User: The target, a Bacteroides transferase, offers a largely helical surface rich in aliphatic and aromatic side chains. How can a minibinder cover that much hydrophobic surface while satisfying the polar groups scattered through it?

Target: MINIKKIYHGLQTLFKYLPWLPQTIYFNFHYLPFGQAIKLPIILRKPRFVRLKGKVSIENDNVRFGMIVLGKFVNTCNPKNGTIFDIDGNLTFKGEAVFANNSAIMIQDNGTITIGVGMDCAGQLKCAKSIEIGNDCVIAYNTMVMDSDWHALTDIVTGKLVKKTVPVKIGNNNFISFNCLVTKGTVTPDFCTFTYNSHLCKKYNVEPYSLLGGNPCVLLDEGYYYNKKHN

Starting binder: MRLLGYSEEELRRHLEKMSKEEKIRLALIALILANSPQVSEQEKEDIFEAVQIIADSAGIESDEELLRALIEAYFRLAREAREAAS

Structure prediction before any mutation:
């Protein structure tokens, strides 16, 4: 009969050198099936758990240790922060992803966020119904993506509520620079770049490789894209 | 929420498919999980029972053998975690 408790207490000094592994292991086994969870594909740094309900999934046949990093340290962000998790709905990762420190993921009950392969996010995702983000996207810090106004307005002429929630869909290979707002009903094509301080607020019927910006966001130029391979 | 809260039978089915090294890694993971703030005292006791089952399945019979194996597994996991953070 092995004295498991004695061994556990004897290892506490070693465990102190990896301070976020307990929460990382908890998160993986809380959400993922055993075969994925044991590989620890999701690594957390300084997580803040507001709510851990709903569902988190990895829709990828090829999971590996640390393929998803949430709260990754970036020198230009507050080192005391990680990623905030407020999950009542569903979060799906399709592959590798990095969320920098100061990021947040909030999903209302029955809301769904789907994130393609190769996410690089330093912003906040706040979902009431549906946010879909394609492959190889960058969301720079202080950018917020939300599919809802969260509070309805009433039209004084008709007396009707303005629709407060309209799904967001970001195409593949989008670069959304820092300090942007991506609000309800935003739909973007593939290979679009949005300059900093922009307000994305509608379905953008522009060609791929467009440069957009401003408040409200409009087409500025064509023939440019953010190439992750060269950055 | 289910931690390593599989039934004893479910745990043993997983273990049948695992090498000794994988079993030791699972035991280490379970002991680290016991330090999570989200784990209750009852769940911690369940984890300790699970670790005994894992050690038995790995053919480990002494405290010294298990401790040595866990320390080796710990440094491997620490390397993986450091590399993932870089």
């Amino acid at each position: 009969m092995i004295n498991i408790k004695k061994i556990y207490h004897g290892l506490q000094t070693l465990f102190k050198y990896l301070p976020w592994l307990p929460q990382t292991i908890y998160f993986n086994f809380h959400y993922l099936p055993f075969g994925q969870a044991i590989k620890l594909p999701i690594i957390l740094r300084k997580p803040r758990f507001v709510r851990l309900k709903g569902k988190v999934s990895i829709e990828n046949d090829n999971v590996r240790f640390g393929m998803i990093v949430l709260g990754k340290f970036v020198n230009t962000c507050n080192p005391k922060n990680g990623t905030i998790f407020d999950i009542d709905g569903n979060l799906t990762f399709k592959g590798e992803a990095v969320f920098a420190n100061n990021s947040a993921i909030m999903i209302q009950d029955n809301g769904t966020i789907t994130i393609g392969v190769g996410m690089d996010c330093a912003g906040q995702l706040k979902c009431a119904k549906s946010i879909e983000i394609g492959n190889d996207c960058v969301i720079a810090y202080n950018t917020m993506v939300m599919d809802s106004d969260w509070h309805a307005l009433t039209d004084i002429v008709t007396g009707k509520l303005v629709k407060k929630t309209v799904p967001v869909k970001i195409g593949n290979n989008n670069f959304i620079s820092f300090n942007c707002l991506v609000t309800k009903g935003t739909v973007t094509p593939d290979f679009c770049t949005f300059t900093y301080n922009s307000h994305l607020c509608k379905k953008y019927n522009v060609e791929p490789y467009s440069l957009l910006g401003g408040n409200p966001c409009v087409l500025l130029d064509e023939g440019y894209y953010y190439n992750k391979k060269h950055n | 929420m289910r931690l390593l809260g599989y039934s004893e039978e479910e745990l043993r089915r997983h273990l049948e498919k695992m090498s000794k090294e994988e079993k030791i890694r699972l035991a280490l993971i379970a002991l680290i999980l016991a330090n999570s703030p989200q784990v209750s005292e009852q769940e911690k006791e369940d984890i300790f029972e699970a670790v005994q089952i894992i050690a038995d399945s790995a053919g480990i019979e002494s405290d010294e053998e298990l401790l040595r194996a866990l320390i080796e597994a710990y440094f491997r996991l620490a390397r993986e975690a450091r590399e993932a953070a870089s």

Model: That takes a fit of both shape and hydrogen bonding, which substitutions in the binder can probe. All structures and outcomes here are predictions, with no affinity measurements behind them.

User: Take R2Q with P37F, both in loops. Binder R2 has no stable partner, while P37 touches target Q23.

Model: This mutant is predicted to be deleterious, so the starting design remains the current lead. Neither new residue holds a contact, and binder N35 and S36 lose target P22. Removing proline may loosen that loop.

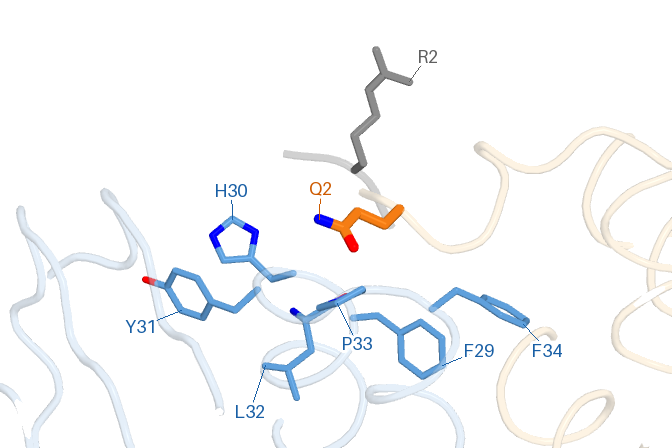
R2Q near target F29 through F34, with the old side chain gray, the new one orange and target residues blue. Only one of the repeated predictions is pictured each time, with dashes for its possible hydrogen bonds; the discussion ignores those that don't recur across predictions.

User: What about I32M with Y74V? I32, in helix 2, meets target F15, L21, P22 and I25. Y74, in helix 4, touches target L14, F15 and L18 and hydrogen-bonds to the L14 backbone.

Model: The pair is predicted to be strongly deleterious. Methionine keeps those partners and adds target L18, but valine loses F15 and the hydrogen bond. The missing tyrosine is a plausible cause, though either substitution could contribute.

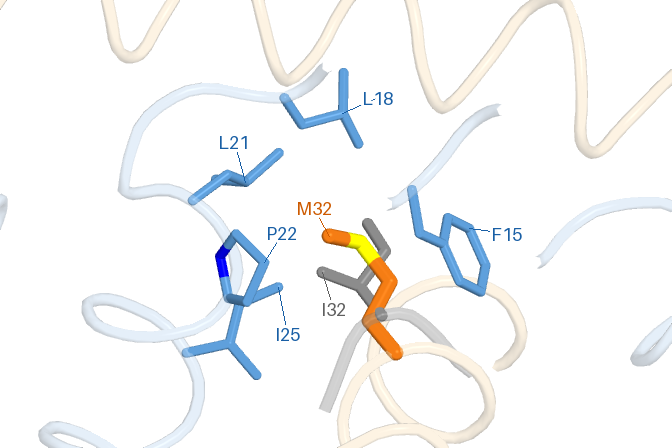
I32M among target F15, L18, L21, P22 and I25.

User: And F48V with A85S? F48, in helix 3, lies against target I4, K5 and Y8; A85, in helix 4, grazes target K72.

Model: Together they are predicted to be deleterious. Valine falls short of target Y8, and serine makes only marginal contacts. Binder N35 also loses its hydrogen bond to target Q12, so the ring may help organize this region.

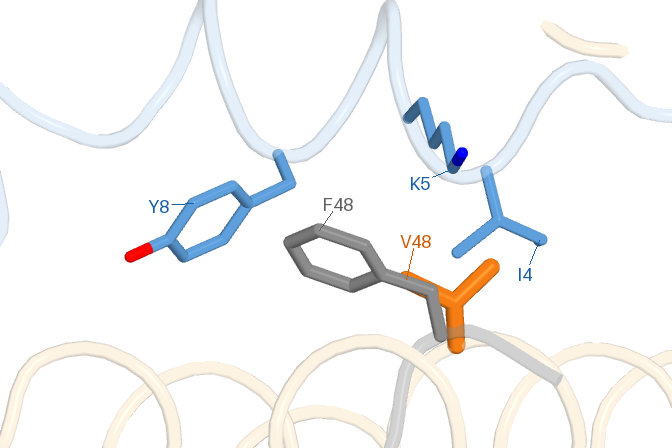
F48V beside target I4, K5 and Y8.

User: How about L4M with L28Y? Loop residue L4 touches target F29, and L28, in helix 2, touches target F15.

Model: That combination is predicted to be highly deleterious. Methionine adds target Y26 and H30, and tyrosine adds target L11, but binder L31 loses target F15. The larger ring may crowd helix 2; the contacts alone do not explain so large a setback.

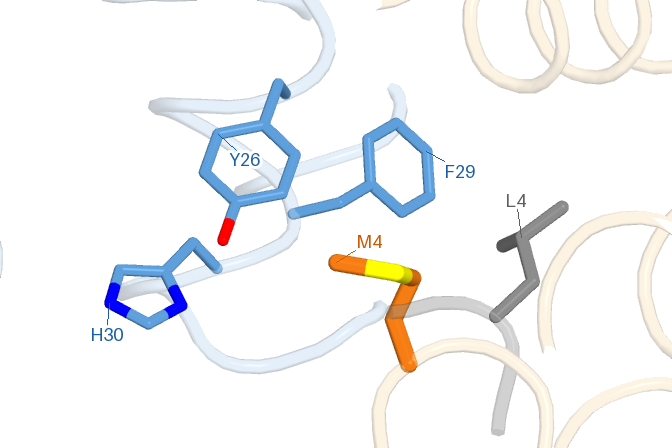
L4M beside target Y26, F29 and H30.

User: Consider H14Y with R82L. H14, in helix 1, rests on target F34; R82, in helix 4, has no lasting contact.

Model: This mutant is predicted to be beneficial and becomes the current lead. Tyrosine keeps target F34, adds G35 and hydrogen-bonds to its backbone, while leucine reaches target L18 and W20. Both plausibly extend the covered surface, and neither can be credited alone.

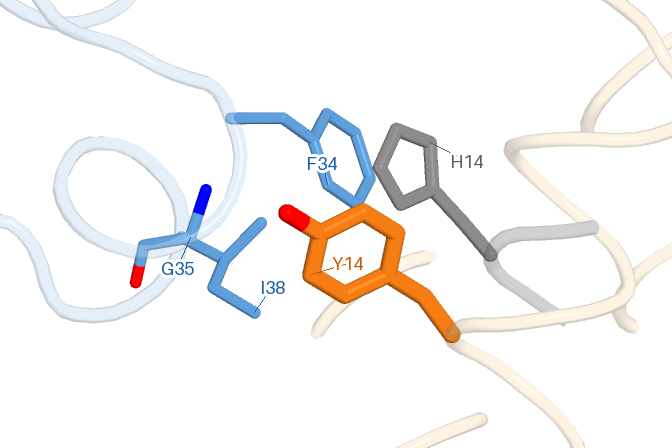
H14Y with target F34, G35 and I38.

User: What happens with I29F and F48D? I29, in helix 2, meets target I25, F29 and L40, and F48 covers target I4, K5 and Y8.

Model: The result is predicted to be strongly deleterious. The binder shifts, and although the new phenylalanine adds target I38, aspartate holds no contact. A short, charged side chain probably suits that patch poorly, consistent with F48V.

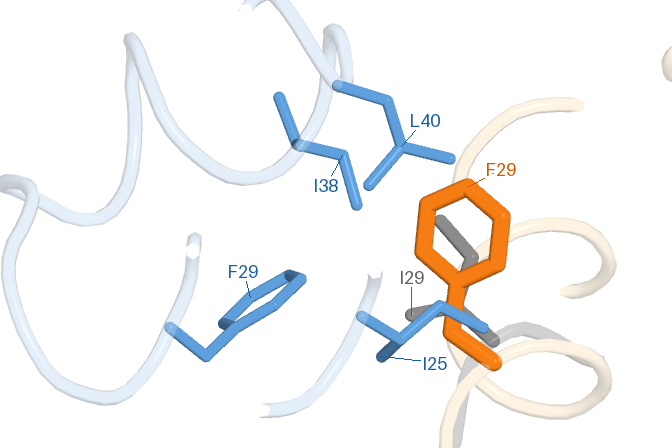
I29F with target I25, F29, I38 and L40, the old binder superimposed on the new pose.

User: And Y6F with N35E? Loop residue Y6 touches target P33 and F34, hydrogen-bonding to the F34 backbone. N35, in helix 2, touches target Y8 and F15 and hydrogen-bonds to Q12.

Model: These are predicted to be beneficial, and both join the current lead. Phenylalanine retains only packing against target F34. Glutamate hydrogen-bonds to both target Y8 and Q12 while touching F15 and P22. Its extra length may let it satisfy polar groups while its methylenes lie against nonpolar ones.

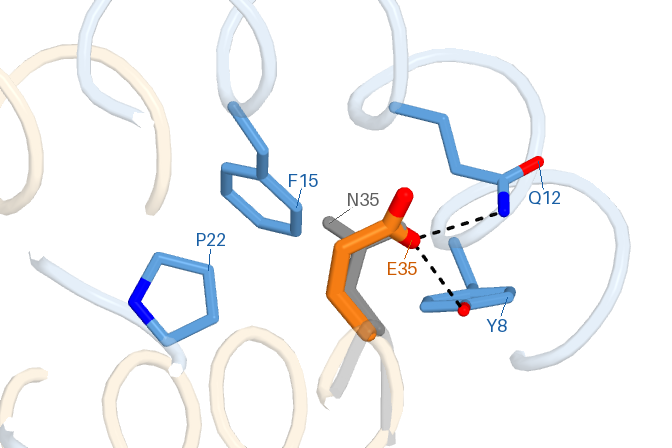
N35E among target Y8, Q12, F15 and P22.

User: What of Q52Y with E80F? Q52, in helix 3, hydrogen-bonds to the backbone of target I2; E80, in helix 4, touches target F65.

Model: The mutant is predicted to be severely deleterious. Tyrosine trades the hydrogen bond for contact with target I4, binder L66 loses target I2, and phenylalanine gains no new partner. A disturbed fit around the target's N-terminus may be responsible.

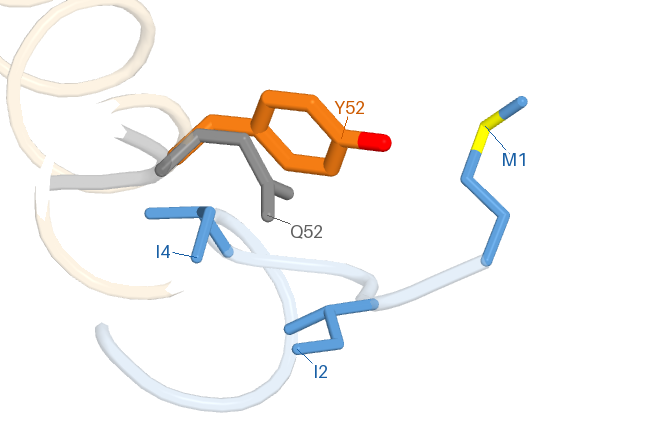
Q52Y near target M1, I2 and I4.

User: Suppose F6Y restores the tyrosine, alongside A81V. F6 touches target F34, and A81, in helix 4, touches target W20.

Model: This is predicted to be neutral, so neither is kept. Tyrosine hydrogen-bonds to the backbone of target L32 and F34, and valine adds target L21, I43 and F65. Why these extra contacts bring no gain is unclear.

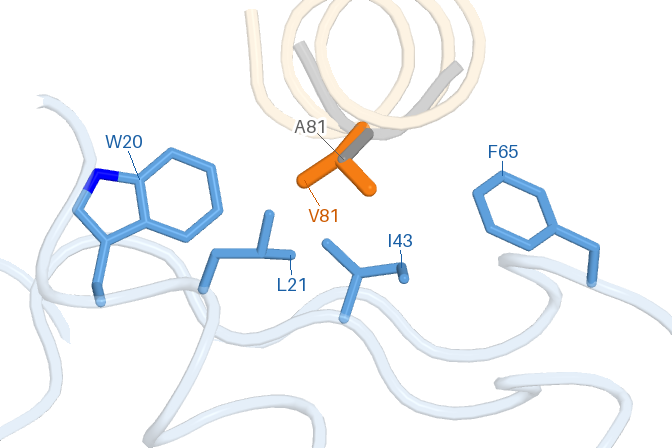
A81V among target W20, L21, I43 and F65.

User: How do A34L and Y74M fare? A34, in helix 2, touches target Y8 and hydrogen-bonds to it through its own backbone. Y74 meets target L14 and F15, with its hydrogen bond to L14.

Model: They are predicted to be strongly deleterious. Leucine still touches target Y8, and methionine covers target L14, F15 and L18, but both hydrogen bonds disappear. Hydrophobic contact alone seems a poor replacement.

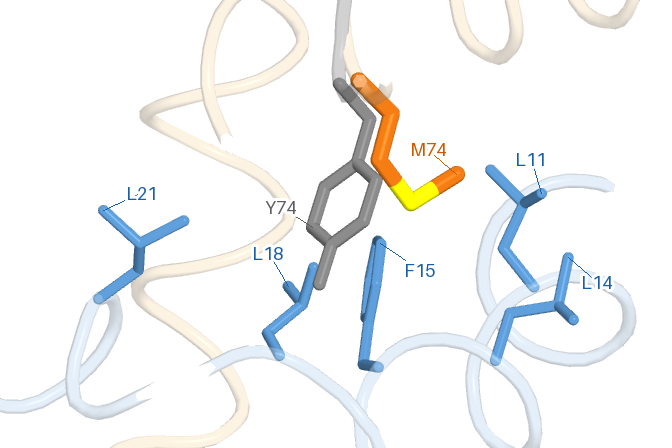
Y74M with target L11, L14, F15, L18 and L21.

User: And V51I with Q52M, neighbors in helix 3? V51 touches target I4, and Q52 bonds to the target I2 backbone.

Model: This pair is predicted to be highly deleterious. The binder cannot be placed reliably, so no new contacts can be described. Crowding or loss of the polar amide is possible, but speculative.

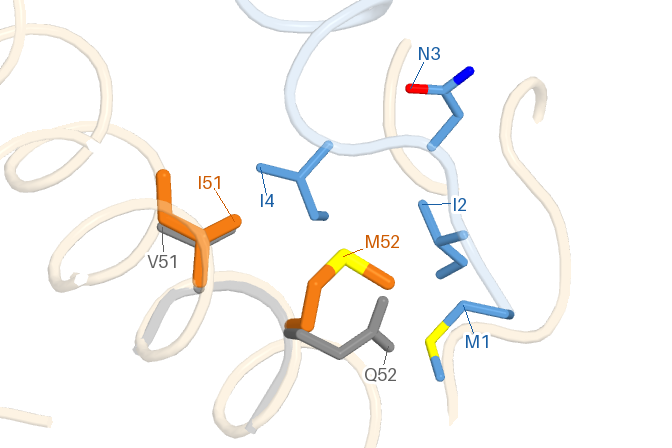
V51I and Q52M near target M1, I2, N3 and I4, the mutant superimposed on the earlier design's pose.

User: Take L66W with Y74V, both in helix 4. L66 touches target I2 and I7; Y74 again holds target L14 and F15.

Model: The combination is predicted to be severely deleterious. Neither new residue keeps a stable contact. Tryptophan may be too bulky and valine too short, which would agree with the earlier Y74V mutant.

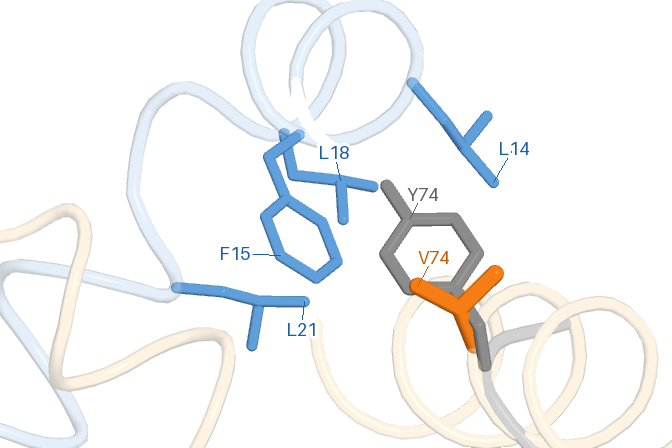
Y74V near target L14, F15, L18 and L21.

User: What about Q38A with A84W? Loop residue Q38 lies against target Y26, and the backbone of A84, in helix 4, hydrogen-bonds to target K72.

Model: This mutant is predicted to be strongly deleterious. Tryptophan keeps that bond and adds target F65, G66 and V69, but alanine scarcely reaches target Y26, and binder L82 loses target L18. Lost loop packing or a displaced helix could outweigh the gains.

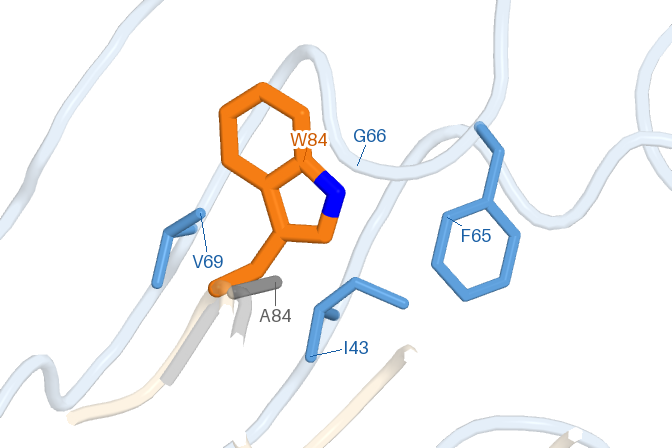
A84W beside target I43, F65, G66 and V69.

User: And I32V with L67E? I32 sits among target F15, L21, P22 and I25; L67, in helix 4, touches target L11.

Model: The pair is predicted to be beneficial and is carried into the current lead. Valine keeps the same partners, glutamate touches target I7, binder I71 picks up target L11, and binder Y74 gains a hydrogen bond to the target F15 backbone. The helices may settle more comfortably, though the two effects cannot be separated.

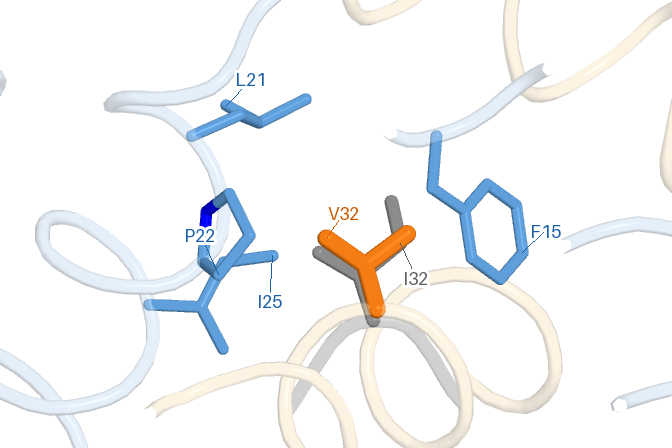
I32V among target F15, L21, P22 and I25.

User: What does F6Y do with E61S? F6 now touches target F29, P33 and F34, while loop residue E61 brushes target I2.

Model: The effect is predicted to be neutral, leaving the current lead unchanged. Tyrosine adds hydrogen bonds to the backbone of target F29 and L32, and serine stays peripheral. Both F6Y mutants suggest that the hydroxyl matters little, hinting that N35E drives its pair's earlier gain.

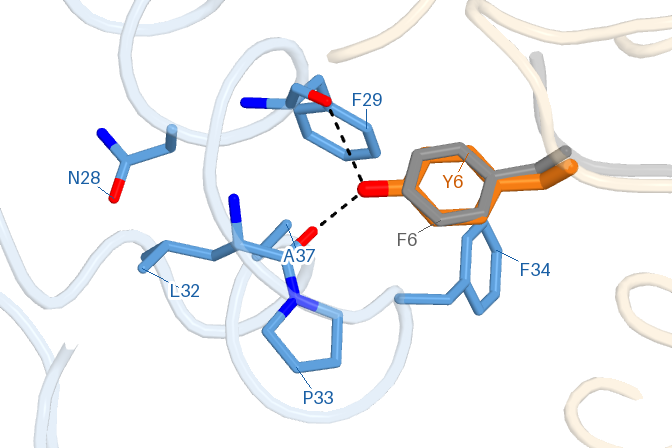
F6Y near target F29, L32, P33 and F34.

User: Which design comes out best overall?

Model: The one carrying Y6F, H14Y, I32V, N35E, L67E and R82L. It is predicted to be far better than the start, with a confidently modelled interface.

Final binder: MRLLGFSEEELRRYLEKMSKEEKIRLALIALVLAESPQVSEQEKEDIFEAVQIIADSAGIESDEELERALIEAYFRLAREALEAAS

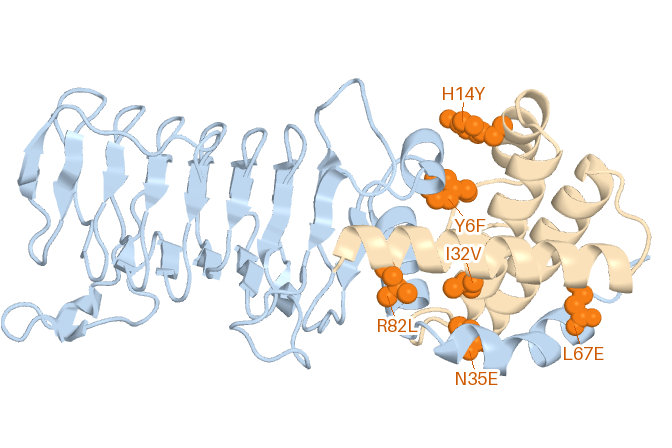
The final complex, with the target pale blue, the binder pale orange and side chains that differ from the start as orange spheres.

User: So what does this target want from a binder?

Model: The predictions favor a closely fitted hydrophobic center with well-placed hydrogen bonds. In binder helix 2, aliphatic residues at 28, 29, 31, 32 and 33 cover the patch around target F15 and I25, while glutamate at 35 reaches target Y8 and Q12. Phenylalanine at 48 spans target I4 to Y8, and tyrosine at 74 combines packing with backbone hydrogen bonds around target L14. Binder V51, Q52 and L66 suit the target's N-terminus. At the edges, the favored design has rings at 6 and 14 against target F34, and leucine at 82 against target L18.

Because substitutions come in pairs, each preference is an inference. The predictions disfavor mutants that remove the rings at binder 48 or 74, replace Q52, P37 or Q38, or add bulk at 28, 34 or 66, even when new contacts appear.